# Two Helices Against a Greasy, Charged Patch: A Tutorial in Questions

How does a small protein hold on to a surface that is oily in one spot and charged in the next? Oily side chains want oily neighbors and no stranded polar groups. Charged ones want an opposite charge or a hydrogen bond. A binder for a mixed surface has to satisfy both demands with side chains only a few positions apart.

The target here is a bacterial protein annotated as a Phage-Barnase-EndoU-ColicinE5/D-RelE like nuclease 3 domain-containing protein. The binder is a 67-residue minibinder.

Target sequence: MDKLILVACLPEHIAVFLGLETDRRVRIYRSKGLLAHLLKRKHFIAVKYFDFISDIIREPDYAGIGENEIELVKCYKDNIFLCIKFDISKRKYYISTIFDIKQSKIESYCKSGRLTKLTK

Starting binder sequence: SEDREFLRENRDVIALIVRNLSPRNRRELARVVERASSPLVRRYALRALRARTAEEAARIIDEGIAQ

Structure prediction before any mutation:
Amino acid sequence: MDKLILVACLPEHIAVFLGLETDRRVRIYRSKGLLAHLLKRKHFIAVKYFDFISDIIREPDYAGIGENEIELVKCYKDNIFLCIKFDISKRKYYISTIFDIKQSKIESYCKSGRLTKLTK
Amino acid sequence: SEDREFLRENRDVIALIVRNLSPRNRRELARVVERASSPLVRRYALRALRARTAEEAARIIDEGIAQ
Repeated sequence: MDKLILVACLPEHIAVFLGLETDRRVRIYRSKGLLAHLLKRKHFIAVKYFDFISDIIREPDYAGIGENEIELVKCYKDNIFLCIKFDISKRKYYISTIFDIKQSKIESYCKSGRLTKLTK
Repeated sequence: SEDREFLRENRDVIALIVRNLSPRNRRELARVVERASSPLVRRYALRALRARTAEEAARIIDEGIAQ
């Protein structure tokens, strides 16, 4: 009964930038329980932006790729960090968590190469 | 009671949800709450998630706390 919900497709130019295979659209899913998970983790600032998670995927301000995840940041009044992992058994990308971060942390991640500011 | 304390601890979070989230995402959360075992939490939390305003939701939770 763990059906994944399609949230949005990662734009091709971002997928290319991140070094992902782009012969198919990179579809990003979520579990039905993501909102409840954020509440349990007390990520309340991120919960305020839950209606906008598809927009974060479509138009992030920063992107990066770690060993085990895609990382996207969208800067509203709050800065929202959205983590995407790959589920090997289902062969799908899914949102693993969402939380807010400070601008100083974004700057630190850019200096270290973890994140890169995107130009549209 | 433990149920009343749960409502008290989550009063502001429920108001935040009503203030910021669409009816669709609130209904999704309501389905999760329906699986809760506590009748008091189910009764008042579900009513609050369906409120028109965050202020109404808070008043509904306060009613549950007063039980």

The starting binder meets the target with its first two helices and the loop between them. Its Val13, Leu16, Ile17, Leu21 and Leu29 lie against a patch that includes the target's Leu35, Leu39, Phe44 and Val47. Around that patch sit the target's charged Arg30, Lys48 and Asp51. The binder's Glu28 pairs with Arg30, while its Ser22 and Asn25 hydrogen-bond to Asp51.

Nothing here was measured: the structures are computed, and every effect described is read from how a structure prediction model scores the interface. Each design carries one or two mutations and is compared with the parent, meaning the best design so far. Try answering each question before reading on.

## Asn20 to His and Leu21 to Phe

Q: In the parent, Asn20, near the end of the binder's helix 1, packs against the target's Lys48. Leu21, in the loop that follows, packs against Leu35 and Val47. Is changing Asn20 to His and Leu21 to Phe harmful or helpful to the complex with the target?

A: Harmful, by a large predicted margin. The model no longer places the binder with confidence, so there are no new contacts to read. Both new side chains are bulkier, and perhaps the space beside Lys48 and Val47 is limited, but the pair cannot be separated. The parent stays.

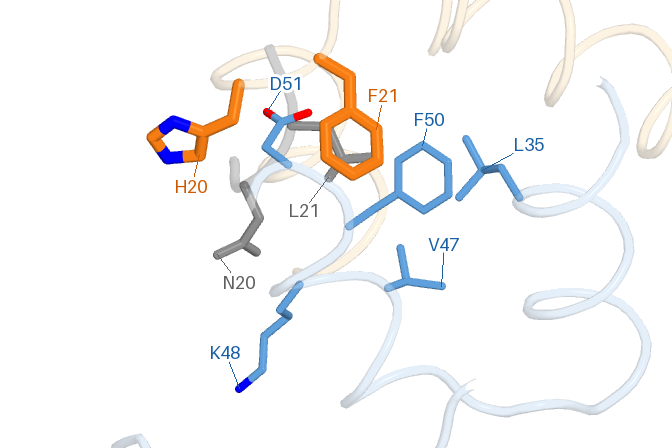
Asn20 to His and Leu21 to Phe near the target's Leu35, Val47 and Lys48, with old side chains in gray, new ones in orange and target residues in blue. The close-ups each come from a single predicted structure, whose polar contacts are dashed; the description keeps to bonds found in a majority of the models.

## Val13 to Leu

Q: Val13, in helix 1, packs against the target's Phe44. Could changing it to Leu, a slightly larger oily residue, weaken the interaction with the target?

A: Yes, it likely weakens it, and severely. The predicted arrangement of the two proteins becomes too uncertain to interpret. Since oiliness is kept, size is the likelier culprit: the extra carbon may not fit here. The mutation is dropped.

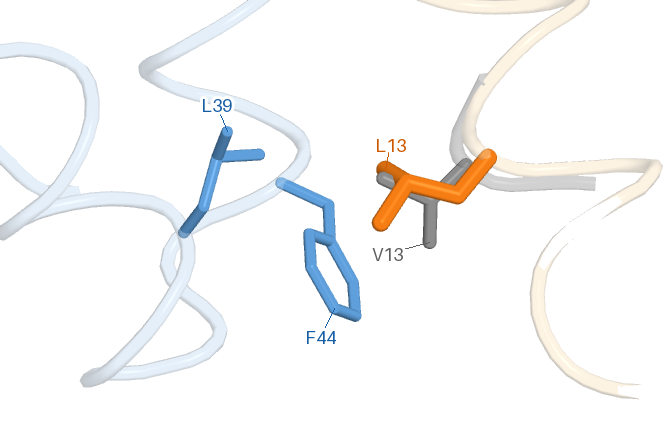
Val13 to Leu, shown with the target's Leu39 and Phe44.

## Asn20 to Trp and Asn25 to Phe

Q: Asn20 rests on the target's Lys48. Asn25, early in helix 2, packs against Phe50 and hydrogen-bonds to Asp51. Rate Asn20 to Trp together with Asn25 to Phe as a modification to the binder's binding.

A: Harmful, most likely, and by a wide margin. No trustworthy interface is predicted. Phe cannot replace the side-chain hydrogen bond that Asn25 can offer Asp51, which may be part of the cost. Trp at 20 is also much larger than Asn, and the design does not say which change matters more. The parent is unchanged.

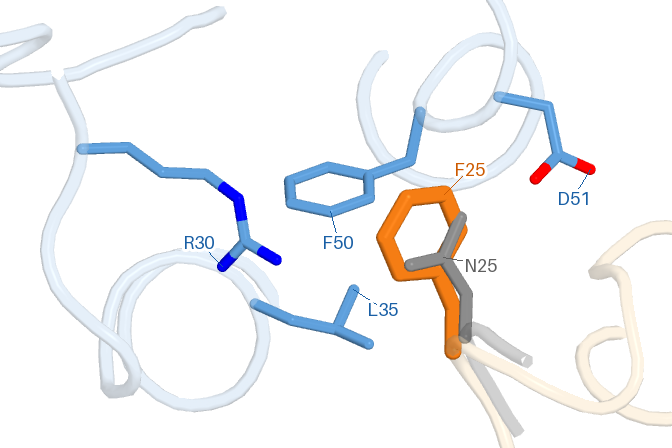
Asn25 to Phe, shown with the target's Arg30, Leu35, Phe50 and Asp51.

## Ser22 to Tyr and Asn25 to Ile

Q: Ser22, in the loop between the helices, hydrogen-bonds to the target's Asp51 through both its backbone and its side chain. Asn25 also bonds to Asp51 and packs on Phe50. Is changing Ser22 to Tyr and Asn25 to Ile harmful or helpful to the complex with the target?

A: Harmful, and the predicted loss is large. The model finds no pose it can stand behind. Ile has no polar group to offer Asp51, and Tyr is far bulkier than Ser, so either change could plausibly hurt. Neither mutation is kept.

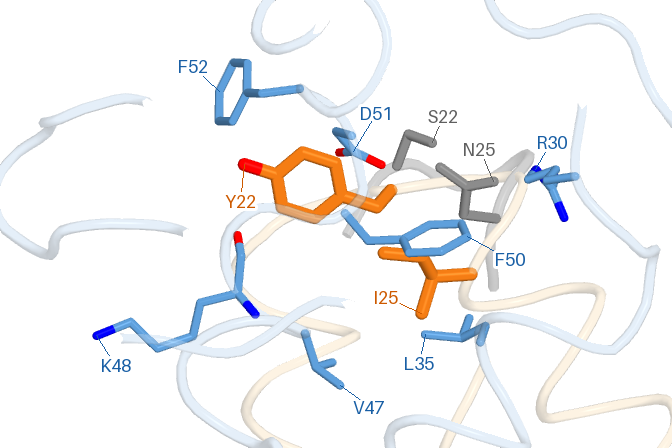
Ser22 to Tyr and Asn25 to Ile, laid onto the parent's pose, near the target's Val47, Phe50 and Asp51.

## Leu21 to Pro and Asn25 to His

Q: Leu21 packs on the target's Leu35 and Val47, and Asn25 touches Phe50 and bonds to Asp51. Could changing Leu21 to Pro and Asn25 to His weaken the interaction with the target?

A: Yes, it likely weakens it, again by a lot. The binder's placement is lost to uncertainty. Pro is rigid and offers less oily surface than Leu, which may disturb the loop. His keeps some polarity but is larger than Asn. The blame cannot be divided, and the parent stands.

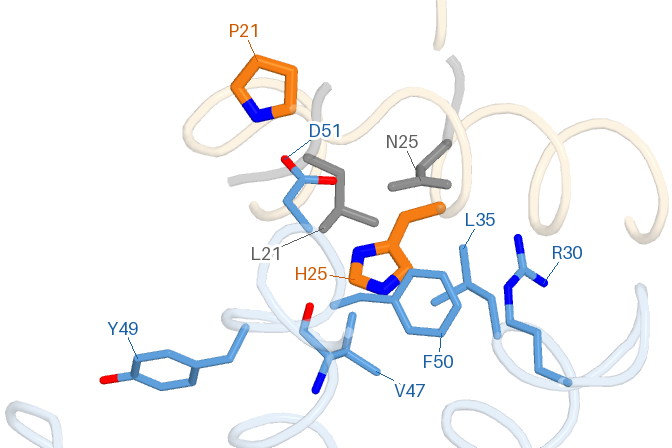
Leu21 to Pro and Asn25 to His, laid onto the parent's pose, near the target's Leu35, Val47, Phe50 and Asp51.

## Asp3 to Pro

Q: Asp3, near the start of helix 1, has no lasting contact with the target. Rate Asp3 to Pro as a modification to the binder's binding.

A: Neutral, most likely. Pro3 makes no steady contact either, and the prediction hardly moves. A residue away from the interface has little direct say in it. The mutation is not carried forward.

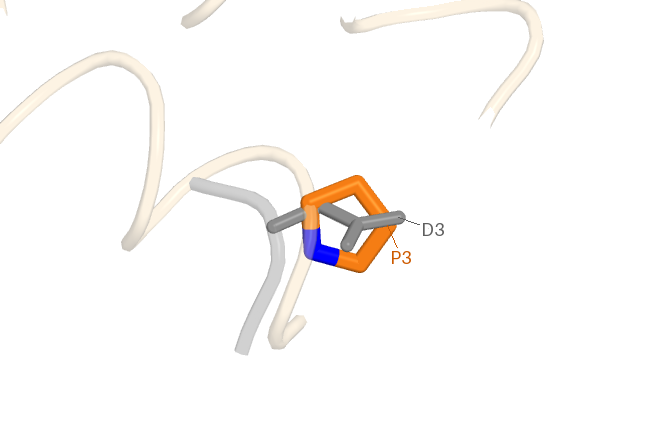
Asp3 to Pro, with no target residue close enough to be drawn.

## Ser22 to Thr and Leu29 to Asn

Q: Ser22 holds the target's Asp51 with backbone and side-chain hydrogen bonds. Leu29, in helix 2, packs on Leu39. Is changing Ser22 to Thr and Leu29 to Asn harmful or helpful to the complex with the target?

A: Harmful, with a large predicted drop. The complex can no longer be modelled confidently. Thr keeps the hydroxyl group of Ser, whereas Asn sets a polar group where Leu met an oily partner. That makes Leu29 to Asn a reasonable suspect, though not a proven one. The parent is retained.

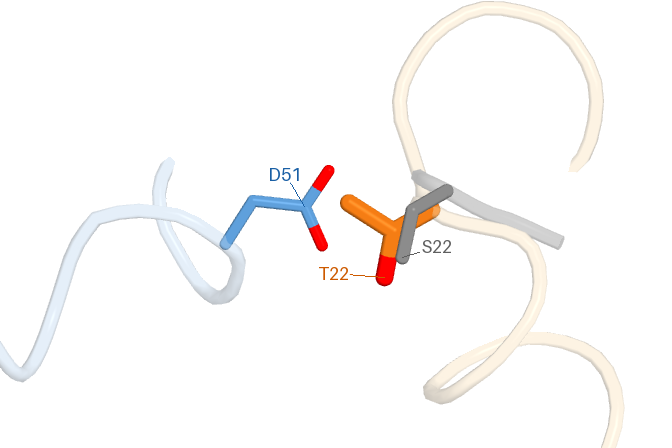
Ser22 to Thr, laid onto the parent's pose, with the target's Asp51.

## Leu16 to Glu and Asn25 to Thr

Q: Leu16, in helix 1, packs on the target's Val47 and Lys48. Asn25, in helix 2, packs on Phe50 and bonds to Asp51. Could changing Leu16 to Glu and Asn25 to Thr weaken the interaction with the target?

A: Unlikely; it should strengthen it, and by a large margin. Glu16 now packs on Lys48, where its negative charge suits the lysine's positive one. Thr25 keeps the hydrogen bond to Asp51 and packs on both Phe50 and Asp51. Elsewhere, Phe6 and Asn10 of the binder gain contact with Phe44, while Ile17 lets go of Leu39. The two mutations arrive together, so neither can claim the gain alone. Both are carried forward in the new parent.

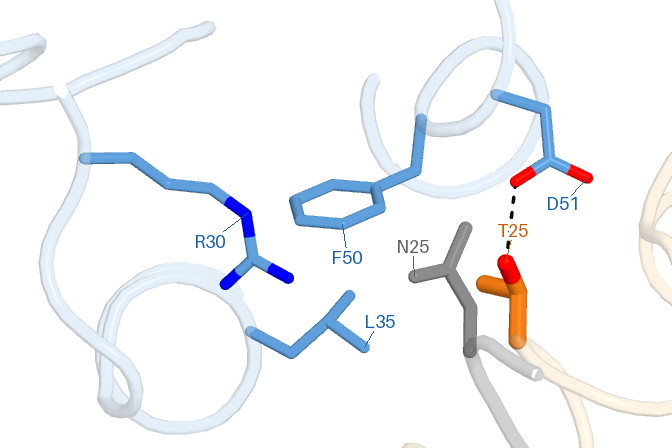
Asn25 to Thr, shown with the target's Arg30, Leu35, Phe50 and Asp51.

## Glu16 to Asn and Thr25 to Arg

Q: In the new parent, Glu16 packs on the target's Lys48, and Thr25 packs on Phe50 and Asp51 while bonding to Asp51. Rate Glu16 to Asn together with Thr25 to Arg as a modification to the binder's binding.

A: Harmful, most likely, and strongly so. The predicted interface loses its definition. Asn carries no charge to set against Lys48. Arg could in principle attract Asp51, but it is much longer than Thr and may not fit. How the two share the loss is unknown. The parent keeps Glu16 and Thr25.

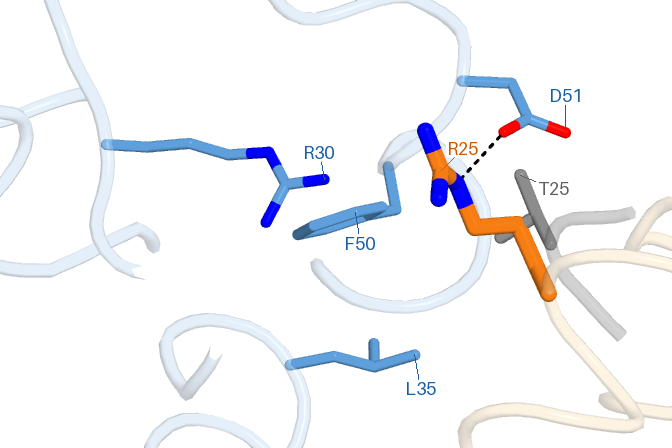
Thr25 to Arg, shown with the target's Arg30, Leu35, Phe50 and Asp51.

## Asn20 to Ala

Q: In this parent, the side chain of Asn20 hydrogen-bonds to the backbone of the target's Lys48. Ala cannot make that bond. Is changing Asn20 to Ala harmful or helpful to the complex with the target?

A: Helpful, by a clear predicted step. Ala20 packs on Lys48 instead, and the neighboring Leu21 gains contact with Val47 while giving up Asp51. A small side chain may simply sit more easily here than a polar one that must keep its hydrogen bond. This is a single mutation, so the effect is its own. Ala20 joins the parent.

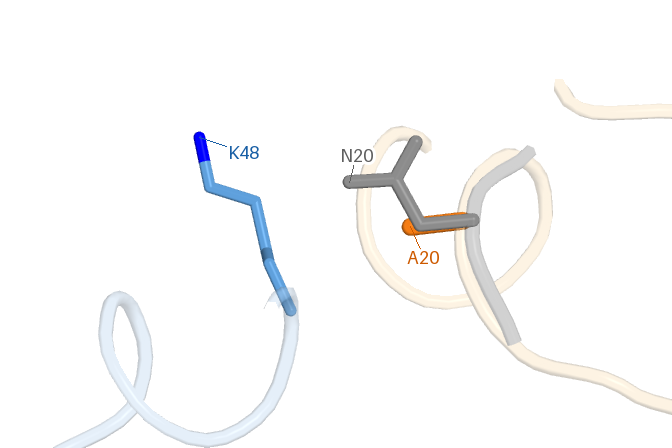
Asn20 to Ala, shown with the target's Lys48.

## Asn10 to Tyr

Q: Asn10, in helix 1, packs on the target's Phe44. Could changing it to Tyr, which is large and aromatic, weaken the interaction with the target?

A: Yes, it likely weakens it, and greatly. Tyr10 still packs on Phe44, but the binder's Ile17 loses Lys48. The larger ring may crowd this stretch of the helix, though the contacts alone do not account for so big a drop. Asn10 remains.

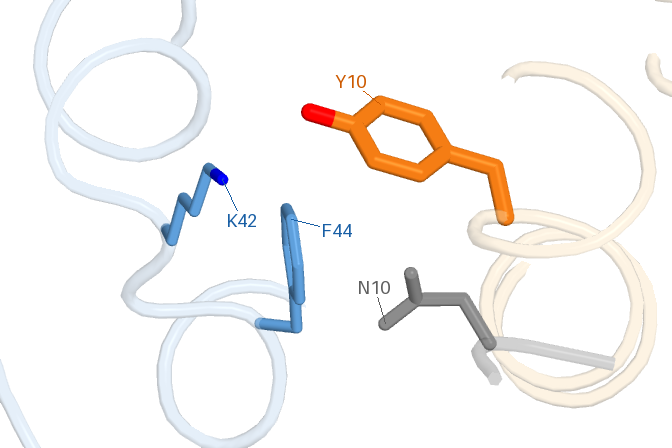
Asn10 to Tyr, shown with the target's Lys42 and Phe44.

## Glu16 to Gln and Leu21 to Phe

Q: Glu16 packs on the target's Lys48, and Leu21 packs on Val47 and Lys48. Rate Glu16 to Gln together with Leu21 to Phe as a modification to the binder's binding.

A: Harmful, most likely, by a large margin. No dependable pose emerges. Gln is close to Glu in size but lacks its negative charge, so a weaker attraction to Lys48 may contribute. Phe at 21 is a second possible cause. Neither change is kept.

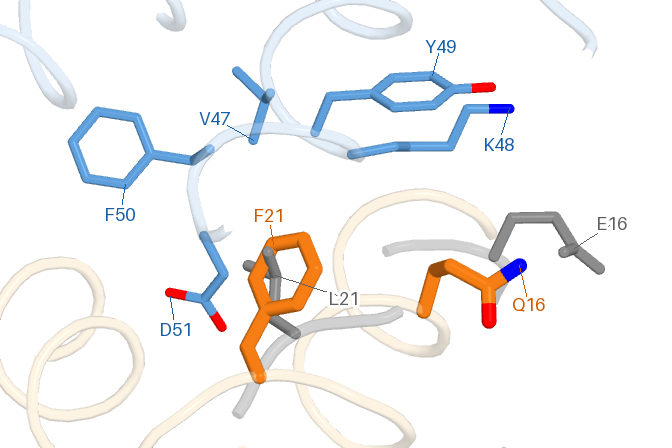
Glu16 to Gln and Leu21 to Phe near the target's Val47, Lys48 and Phe50.

## Glu28 to Phe and Leu29 to Ile

Q: Glu28, in helix 2, forms a salt bridge with the target's Arg30 and packs on Leu35. Beside it, Leu29 packs on Leu39. Is changing Glu28 to Phe and Leu29 to Ile harmful or helpful to the complex with the target?

A: Harmful, and heavily so in the prediction. The contacts can no longer be read with confidence. Phe cannot form a salt bridge, which leaves Arg30 without its partner. Leu to Ile is a milder change, but its share is not isolated. The parent holds.

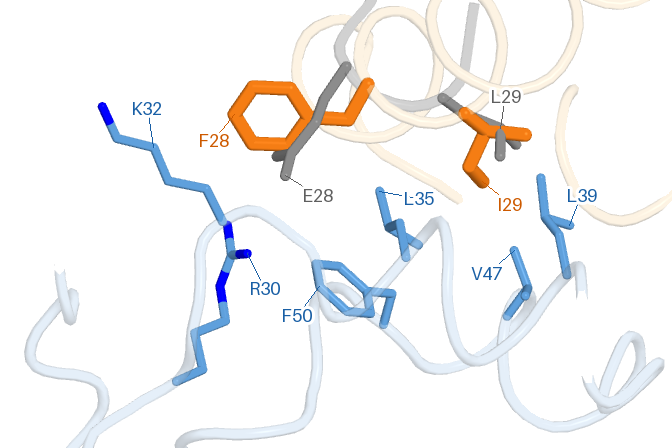
Glu28 to Phe and Leu29 to Ile, laid onto the parent's pose, near the target's Arg30, Leu35 and Leu39.

## Arg19 to Gly and Thr53 to Gly

Q: Arg19, in helix 1, and Thr53, in a loop farther along the binder, both lack steady contact with the target. Could changing both to Gly weaken the interaction with the target?

A: Unlikely; it should strengthen it, by a clear though not huge amount. Neither Gly touches the target steadily, so the contacts do not explain the gain, nor do they show which mutation supplies it. Both enter the parent.

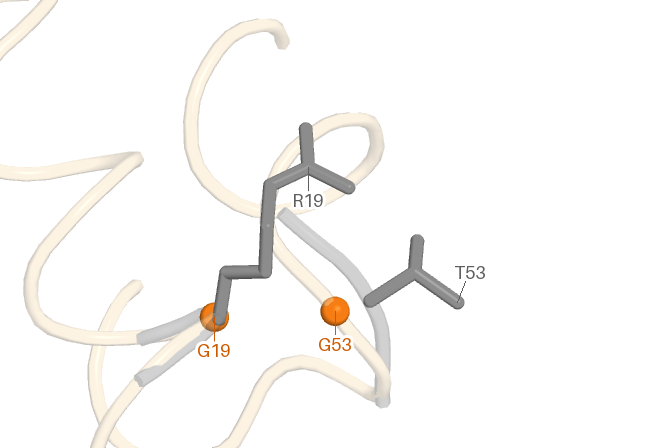
Arg19 to Gly and Thr53 to Gly, with no target residue close enough to be drawn.

## Ala15 to Gly and Ala20 to Asn

Q: Ala15, in helix 1, makes no steady contact with the target, while Ala20 packs on Lys48. Rate Ala15 to Gly together with Ala20 to Asn as a modification to the binder's binding.

A: Harmful, most likely, and by a lot. Asn20 still packs on Lys48 and Gly15 still touches nothing steadily, so the listed contacts do not explain the loss. The drop agrees with the earlier preference for Ala at 20, but Gly15 may matter too. Both alanines stay.

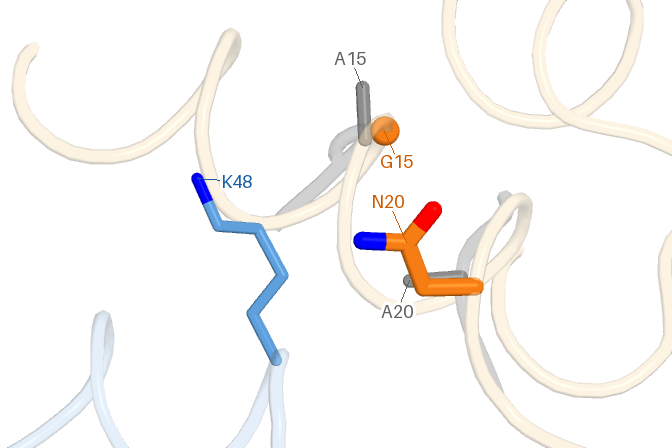
Ala15 to Gly and Ala20 to Asn, shown with the target's Lys48.

## Phe6 to Tyr

Q: Phe6, early in helix 1, packs on the target's Phe44. Is changing it to Tyr, which adds one hydroxyl group to the ring, harmful or helpful to the complex with the target?

A: Harmful, by a plain predicted margin. Tyr6 makes only marginal contact with Phe44. Val13 loses Ile45 and Ile17 loses Lys48, while Leu21 gains Lys48. The added polar group is probably less at home against an oily ring. Phe6 remains in the parent.

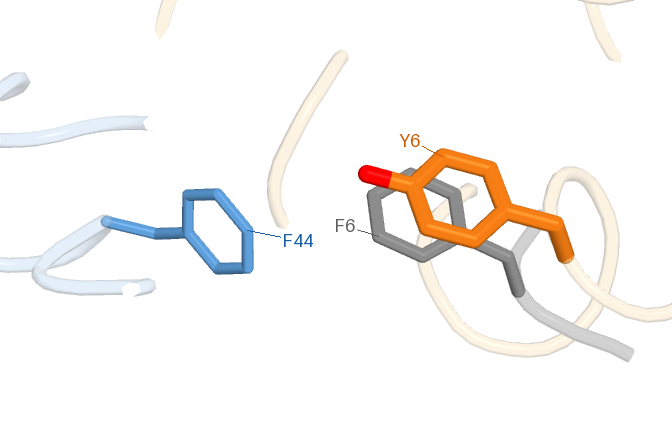
Phe6 to Tyr, shown with the target's Phe44.

## Asn10 to Val and Val33 to Tyr

Q: Asn10 packs on the target's Phe44, and Val33, in helix 2, only grazes Leu39. Could changing Asn10 to Val and Val33 to Tyr weaken the interaction with the target?

A: Yes, it likely weakens it, by a large margin. Val10 still packs on Phe44, but Tyr33 has no steady contact. Leu29 gains Leu35, and Glu16 loses its packing on Lys48. Losing that charged partner may be part of the cost, though which mutation causes it is unclear. Neither is adopted.

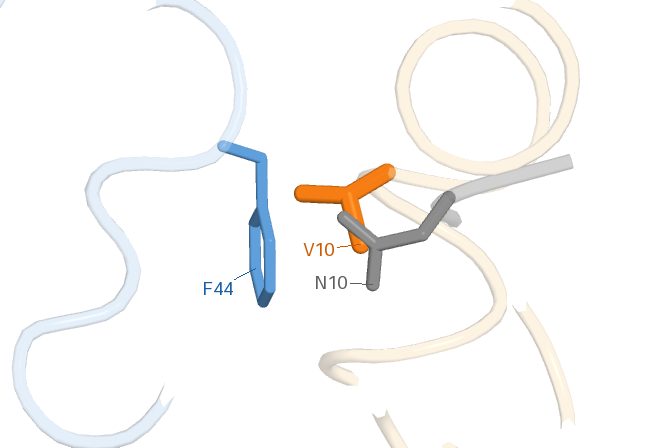
Asn10 to Val, shown with the target's Phe44.

## The best design

The parent left standing is the best design overall. It differs from the start by Leu16 to Glu, Arg19 to Gly, Asn20 to Ala, Asn25 to Thr and Thr53 to Gly. It is predicted to be far better than the start, with a confidently modelled interface. Whether it really binds is unknown.

Best binder sequence: SEDREFLRENRDVIAEIVGALSPRTRRELARVVERASSPLVRRYALRALRARGAEEAARIIDEGIAQ

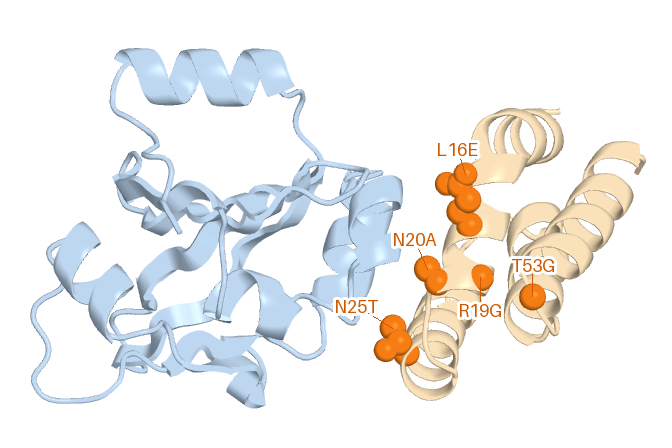
The whole complex, with the target in pale blue, the binder in pale orange, and the side chains that differ from the start as orange spheres.

## What this target wants from a binder

The predictions favor a helix 1 that lays modest, well-fitted side chains along the target's Phe44, Ile45 and Val47. Position 6 suits Phe better than Tyr, and position 13 suits Val better than Leu. Position 10 does best with Asn: Tyr fares badly alone, and Val fares badly alongside a second change.

Near Lys48, the favored pair is a negative charge at 16, where Glu forms a salt bridge in the best design, and a small Ala at 20. The case for Ala is the firmer one, since it helped by itself. Glu arrived with Thr25, and its uncharged replacements, Asn and Gln, were each tested with another mutation.

At Asp51, the predictions favor Ser at 22 and a compact polar residue at 25. Thr is the best seen there, while Phe, Ile, His and Arg all appear in poor designs, always with a partner mutation. Leu at 21 and 29 meets the oily patch, and Glu at 28 answers Arg30. Replacements at these three positions also came only in pairs, so keeping the originals is the cautious reading.

What to avoid is extra bulk in these close-fitting spots, and the loss of a charge or hydrogen bond that already has a partner. Asn20 is the useful exception, because giving up its bond helped. Positions away from the target are harder to read: Asp3 to Pro changed little, while two distant glycines came with a gain that the contacts cannot explain.